A binder for this site on the DUF2794 domain-containing protein has to suit two kinds of chemistry at once. Helix and strand lie side by side, presenting nonpolar side chains alongside charged residues and backbone groups that need new hydrogen-bond partners once water is displaced. The binder here is a nanobody of 124 residues. All structures and binding effects described are computed rather than measured, and may be mistaken.

The target sequence is: MNLTLVQTGVAQSSPTPLPVVPFDRMELTLILSVYGRKVGQGEWRDYAMDFLRERALFSIYARVSERPLYVVEKAPKLRNKQGQYSVINQQGRILKRGHDLRQVLRVLDPDLAVVE

The starting nanobody sequence is: QVQLVESGGGLVQAGGSLRLSCAASGRTSSLLAVGWFRRAPGKEREFVATIIWFADSAFYTDSVKGRFTISRDHAKNTVSLQMNSLRPEDTAVYYCAADDLSSRPQRLSNPDYWGQGTRVTVSA

Here is the predicted structure of the unmutated complex.
Amino acid sequence: MNLTLVQTGVAQSSPTPLPVVPFDRMELTLILSVYGRKVGQGEWRDYAMDFLRERALFSIYARVSERPLYVVEKAPKLRNKQGQYSVINQQGRILKRGHDLRQVLRVLDPDLAVVE
Amino acid sequence: QVQLVESGGGLVQAGGSLRLSCAASGRTSSLLAVGWFRRAPGKEREFVATIIWFADSAFYTDSVKGRFTISRDHAKNTVSLQMNSLRPEDTAVYYCAADDLSSRPQRLSNPDYWGQGTRVTVSA
């Protein structure tokens, strides 16, 4: 969107971004708590976040510029089906999907506390 | 835009302590994380510690866990790194860095904003 091109020579920025799916503060707190425990161990070295029109992605990398090792996805259109949260591995396989982000994240971090 | 200014670097003997401070100013309400990286002579810049701006959750590289503590002063928009039990291997230029939720893509290895660095020298 840079975004558009309001390349008017007027260089006018778009004041209203397209609607996207974000992670909220509680979701980010959970995801980053898992990430922080693992990054300290040296296996996970980078992350990226992408807020897209129909989903939010948190991608975990062993090295910058590689394909992600894991992706944590929020897809709100699935919240009334098998659940809006999932973890996807490097091969594109869904390792876990569910309604409760904390439970879904346990596939990456079995020690994550089960607390409301 | 956000500005980051570090302070508190200096020379200290091994086993000693030092407290670094990073003042964040500007549009800080959208920050995701503020933290510290360091670059030792002849080495690549490496992650040290970060604190999540809205949650006060902190993460550390393994080599500093138990010795370094990152904290935030909400009233002053500052982040501090308390460095205890310092070792000569901790000698480096320490940089404050911040990620902004409004930027894309957001990457830990490539923060959106950087301070100019403060030098820490730990003598044997």

Residues are numbered sequentially along each chain, without an antibody numbering scheme. Every swap is made in the binder, and each trial is built on and compared with the running best, initially the starting design.

Trial 1 makes the swap I52Y in CDR2, where the isoleucine rests against target L32 on the helix. The predicted effect is negative, and I52 stays. The variant cannot be placed reliably on the target, so its contacts are unknown. A long, hydroxyl-bearing ring may fit poorly in a space that suits a compact aliphatic group.

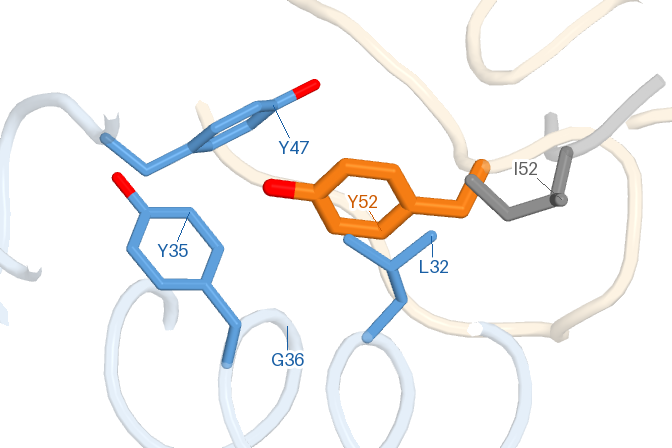
I52Y is shown with target L32, Y35, G36 and Y47, with the old side chain gray, the new one orange and target residues blue. Throughout, dashed lines are the polar contacts of just the one model drawn; the text counts only contacts that most of the models share.

Trial 2 introduces L32A in CDR1, shortening a binder leucine that lies against target M49. This has a negative predicted effect, and the leucine is kept. No dependable binding geometry emerges. Alanine is probably too short to reach the nonpolar surface that leucine covers.

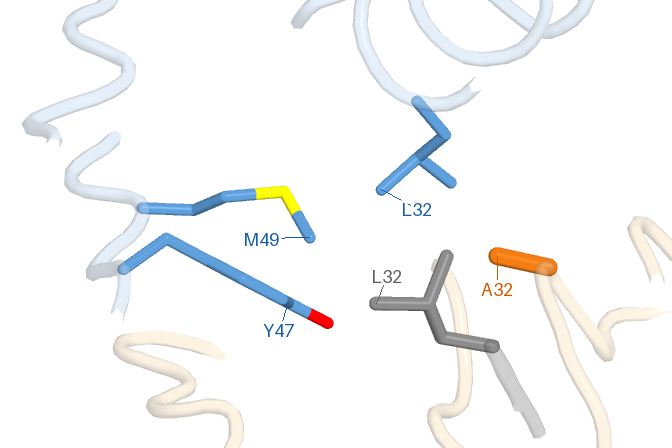
Binder swap L32A is shown beside target L32, Y47 and M49.

Trial 3 pairs I52F with F54E in CDR2. I52 touches target L32, while F54 lies against target R25 and L28. Together the swaps are predicted to have a negative effect, and the position of the binder becomes uncertain. Crowding at position 52 or the loss of an aromatic surface at 54 could be responsible, but the trial does not separate them.

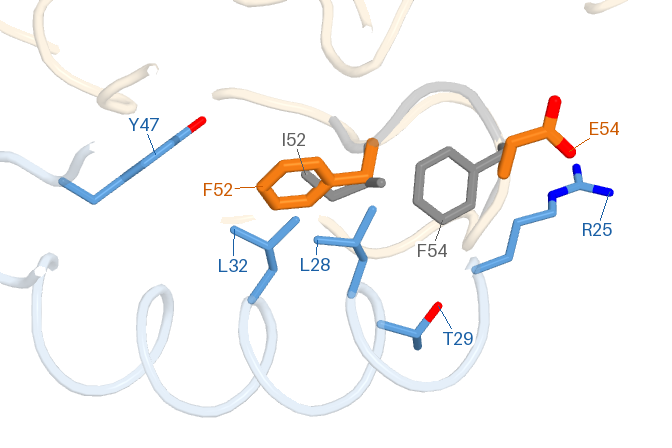
F54E and I52F are overlaid on the earlier design's pose, near target R25, L28, T29, L32 and Y47.

Trial 4 combines F54I, F59K and R107V. In CDR2, F54 contacts target R25 and L28, and F59 covers target L32 and G36. In CDR3, R107 forms a salt bridge with target D46 and leans on target A48 and Y61. The predicted effect is negative, with no trustworthy model of the complex. Removing two rings and a charge pair plausibly weakens the hold on both helix and strand.

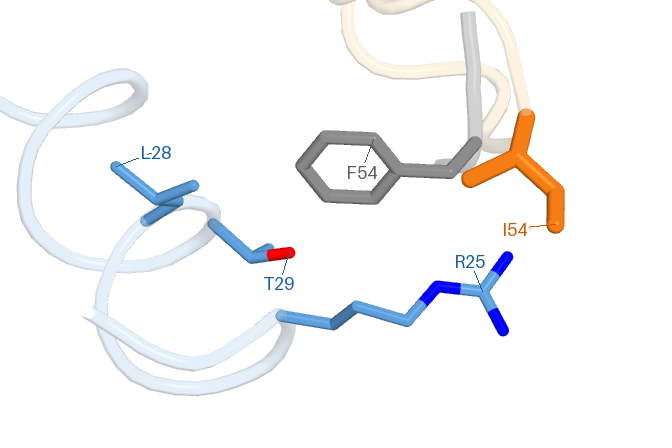
F54I is superimposed on the earlier design's pose, with target R25, L28 and T29.

Trial 5 alters CDR3 with D99I and N110E. D99 only grazes target Y47, and N110 has no persistent target contact. The pair gives a negative predicted effect, leaving the starting design as the running best. The variant has no reliable placement, and the sparse original contacts do not explain why.

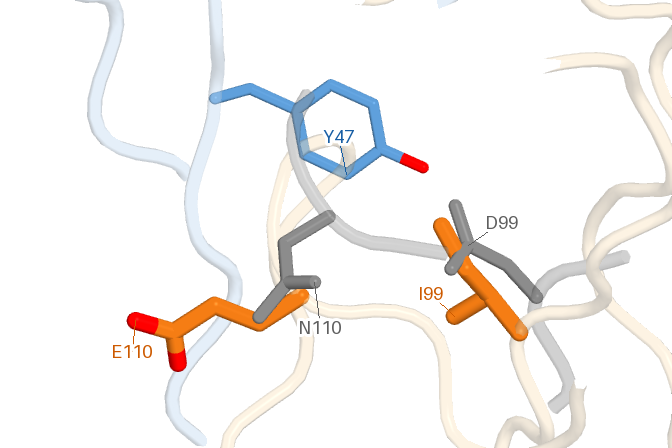
D99I and N110E are shown with target Y47.

Trial 6 makes the swap R104P at a CDR3 position with no stable contact to the target. The predicted effect is positive, and the variant becomes the running best. P104 also lacks a lasting contact, but nearby binder Q106 now rests against target M49. Because proline restricts backbone rotation, it may favor a loop shape that fits the target strand.

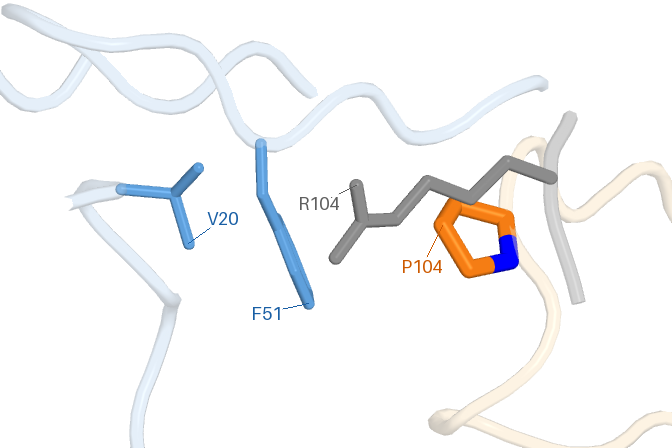
R104P is shown with target V20 and F51.

Trial 7 applies L32M to the CDR1 leucine that touches target M49. Here the predicted effect is about neutral, and the swap is not carried forward. The methionine reaches target L32 and Y47 as well as M49. Either nonpolar chain seems adequate, and the wider contact may be offset by the cost of ordering the more flexible methionine.

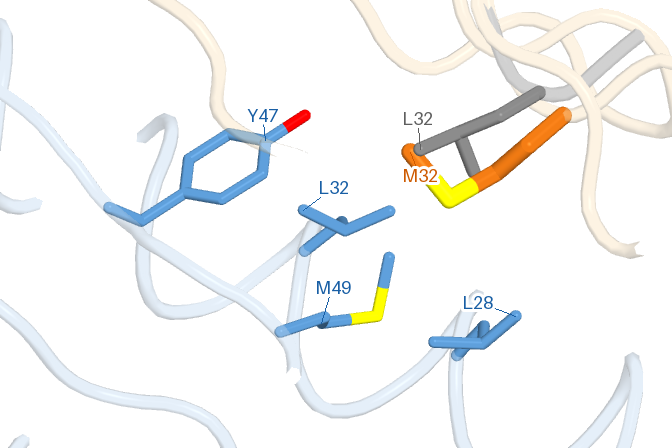
Binder swap L32M is shown among target L28, L32, Y47 and M49.

Trial 8 brings S103K and L108F into CDR3. S103 makes no consistent target contact. L108 sits against target Y35 and Y47, with hydrogen bonds involving the backbone to target D46 and Y47. A large positive effect is predicted, and both swaps enter the running best. F108 lies against target Y35, D46 and Y47 and keeps the main-chain bond to Y47, whereas K103 finds no regular partner. Binder framework residue F47 gains contact with target V39, while binder L32 loosens from target M49. A ring fitting against two tyrosines is an appealing explanation, although a contribution from the lysine cannot be excluded.

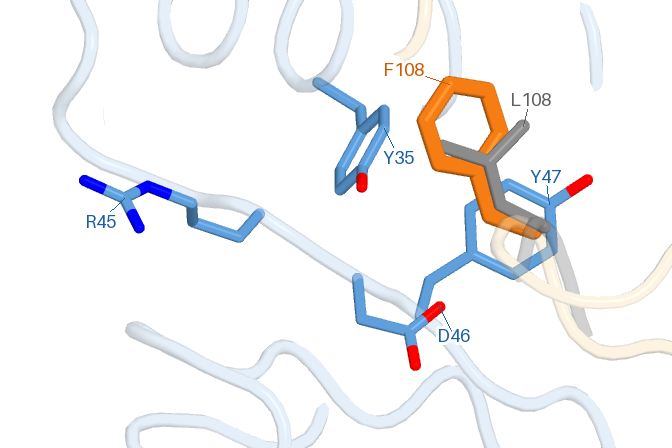
L108F is shown with target Y35, R45, D46 and Y47.

Trial 9 makes the swap P105G, replacing a CDR3 proline that brushes target M49 and D50. Its predicted effect is negative, so the proline is retained. Glycine still skims target M49. In the binder framework, F47 loses target V39, while D62 gains a main-chain hydrogen bond with target G40 and contact with Q41. Glycine may make the loop too mobile and let the binder shift.

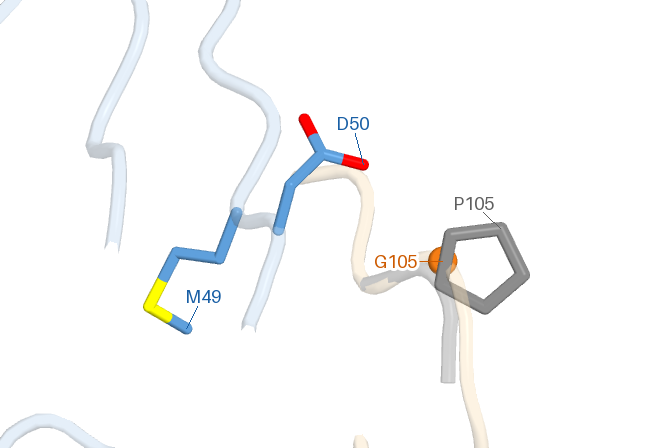
P105G is shown beside target M49 and D50.

Trial 10 joins L32E in CDR1 with L101I and S109A in CDR3. Binder L32 lightly touches target L28, L32, Y47 and M49, L101 rests on target L28, and S109 hydrogen-bonds to target D46 through both backbone and side chain. The predicted effect is strongly negative, and none of the swaps is kept. The complex cannot be modelled with confidence. A charge beside nonpolar residues and the missing serine hydroxyl are both plausible causes, as is the altered branching at 101.

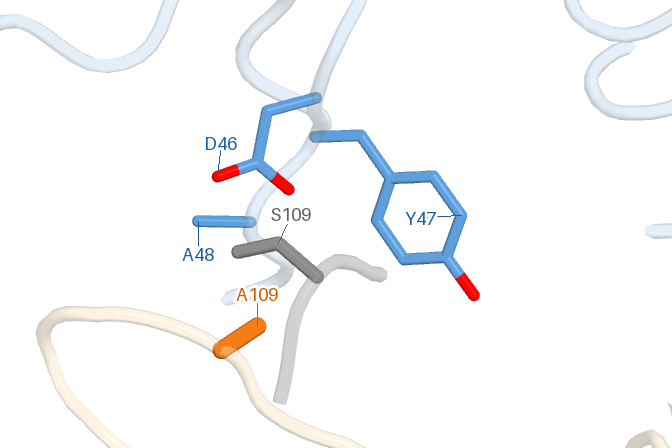
S109A is overlaid on the earlier design's pose, with target D46, Y47 and A48.

Trial 11 combines F54E, L101F and Q106I. F54 contacts target R25 and L28, L101 also meets L28, and Q106 both touches target M49 and pairs with its backbone. The set has a large negative predicted effect and is dropped. E54 forms a salt bridge with target R25 but loses L28, F101 reaches both residues, and I106 preserves the interactions with M49. Binder L32 also settles against target L28. One reading is that a salt bridge, which competes with water, cannot repay the lost aromatic packing, though either CDR3 swap could also be costly.

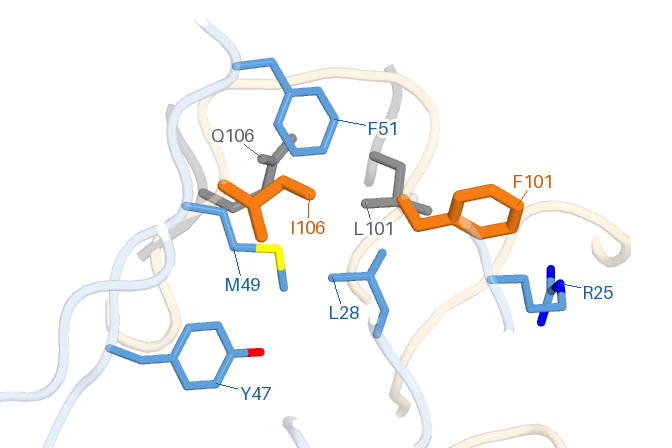
Q106I and L101F are shown with target R25, L28, Y47, M49 and F51.

Trial 12 changes consecutive CDR3 residues through R107V, F108M and S109Q. All engage target D46: R107 by a salt bridge, F108 by packing and S109 by hydrogen bonds. R107 also touches target A48 and Y61, and F108 target Y35 and Y47. The effect is predicted to be strongly negative, and the running best stands. No well-defined binding mode remains. Valine cannot form the salt bridge, methionine lacks the ring and glutamine holds its polar group farther out, so the whole arrangement around D46 is probably disturbed.

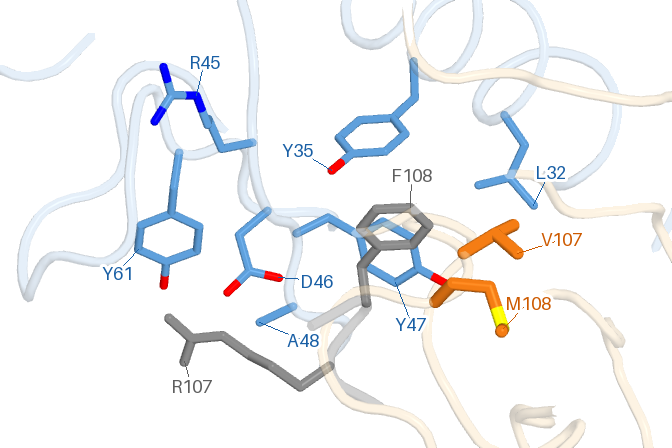
R107V and F108M are superimposed on the earlier design's pose, near target Y35, D46, Y47, A48 and Y61.

Trial 13 introduces A33L in CDR1, where the alanine has no sustained target contact. The swap has a positive predicted effect and is carried forward. L33 reaches target Y47. Elsewhere, binder L32 gains contact with target L32, F108 meets target V39, and D62 forms a main-chain bond with target G40. The longer nonpolar chain likely fills space beside the tyrosine that alanine leaves empty.

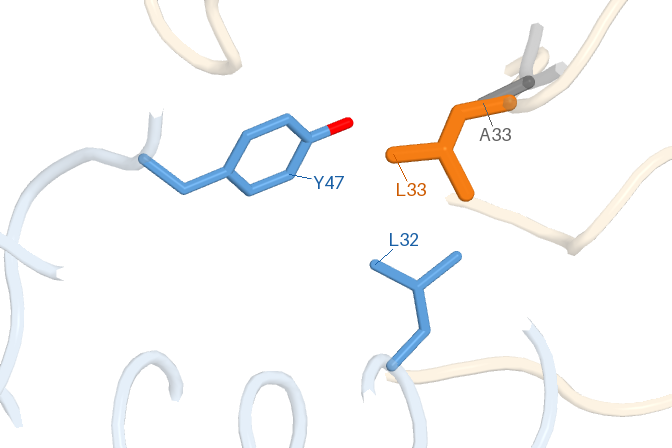
A33L is shown with target L32 and Y47.

Trial 14 groups F59K, F108Y and S109K. F59 now lies across target Y35, G36 and V39, F108 contacts target Y35, V39, D46 and Y47, and S109 hydrogen-bonds to target D46. A strongly negative effect is predicted, and the swaps are discarded. With the binder's placement uncertain, the cause can only be inferred. Lysine may cover the helix poorly at 59 or overshoot the serine's bonding geometry at 109, and a hydroxyl at 108 may be buried without a partner.

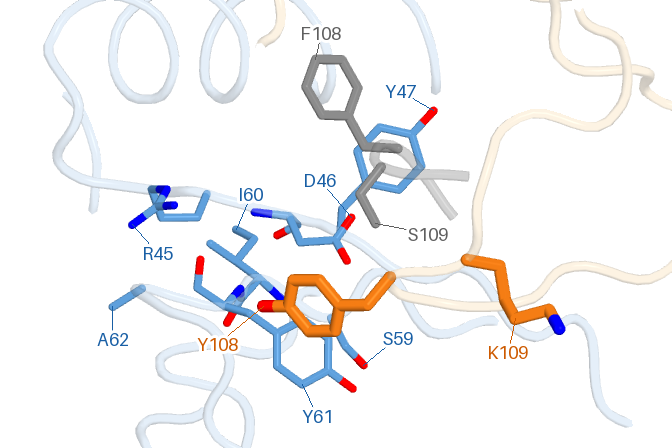
F108Y and S109K are overlaid on the earlier design's pose, near target R45, D46, Y47 and Y61.

Trial 15 combines S57R in CDR2 with D99I and P105M in CDR3. S57 makes glancing contact with target T29, as D99 does with target Y47, and P105 now has no regular partner. The predicted effect is positive, and all three join the running best. R57 hydrogen-bonds to target S33, while I99 only grazes target Y47 and M105 brushes target M49 and D50. Binder P104 gains a main-chain bond with target F51, and binder S29 a backbone hydrogen bond to target R25. D62 moves from target G40 to G42, and F108 loses target V39. Arginine's reach and the longer backbone pairing may both help, but no single swap can be credited. D99I also appears in trial 5, so its presence alone does not decide the outcome.

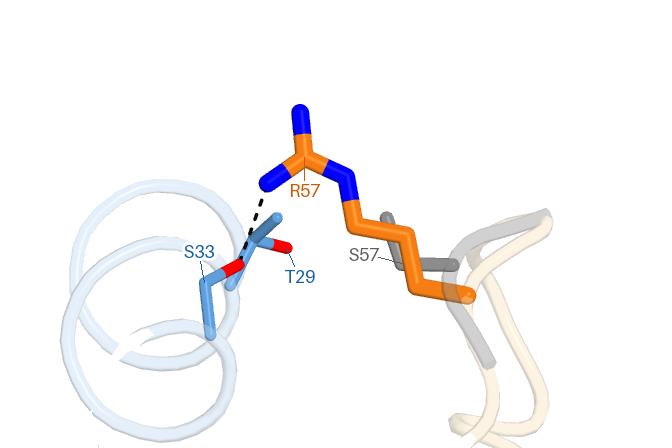
S57R is shown with target T29 and S33.

Trial 16 makes the single swap F108K, replacing the ring that lies against target Y35, D46 and Y47. The predicted effect is large and negative, and F108 stays. Lysine retains both contact and main-chain bonding with target Y47 but loses Y35 and D46. Binder F59 slips from target Y35 and V39 toward target L32, D62 loses target G42, and M105 gains target M49. Since the backbone bond survives, the loss points to the side chain: a bulky nonpolar group here probably helps seat the binder against the helix.

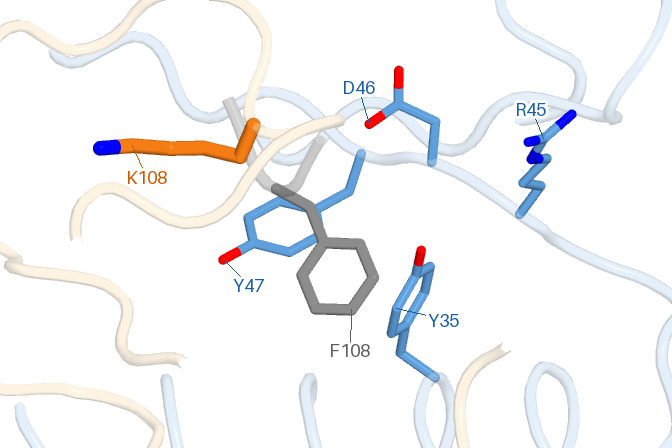
F108K is shown with target Y35, R45, D46 and Y47.

The best design overall is that of trial 15, which carries A33L, S57R, D99I, S103K, R104P, P105M and L108F. Relative to the start, their combined predicted effect is strongly positive, and the interface is modelled with confidence.

Its sequence is: QVQLVESGGGLVQAGGSLRLSCAASGRTSSLLLVGWFRRAPGKEREFVATIIWFADRAFYTDSVKGRFTISRDHAKNTVSLQMNSLRPEDTAVYYCAAIDLSKPMQRFSNPDYWGQGTRVTVSA

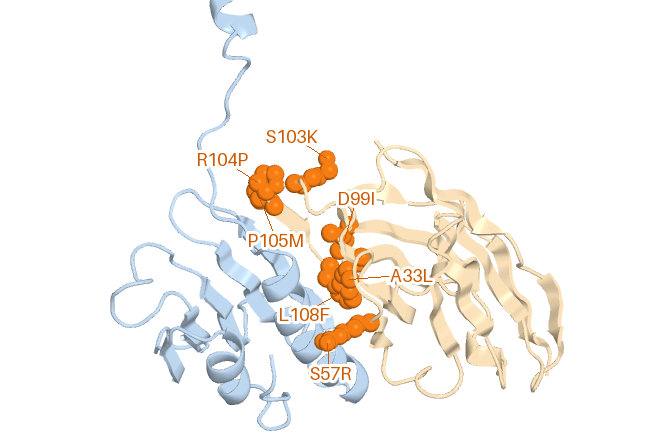
The whole final complex is shown with the target pale blue, the binder pale orange and the side chains that differ from the start as orange spheres.

The predictions favor a binder whose CDR3 runs along the target strand, with the backbones of binder P104, Q106 and F108 bonded to those of target F51, M49 and Y47, respectively. Phenylalanine is the favored residue at 108, flanked by an arginine at 107 and a serine at 109 that both engage target D46. Proline is preferred to arginine at 104, leucine to alanine at 33, and leucine or methionine serves at binder position 32. Over the helix, the best model keeps aliphatic I52 and L101 and aromatic F54 and F59, with R57 reaching target S33.

Single swaps argue against lysine at binder position 108, glycine at 105, tyrosine at 52 and alanine at 32. Combined swaps suggest, less directly, avoiding charges at 32, 54 and 59 and any loss of the polar partners of target D46. Overall, predicted binding is best when nonpolar side chains cover the helix and target Y47, and a restrained CDR3 satisfies the strand's hydrogen bonds.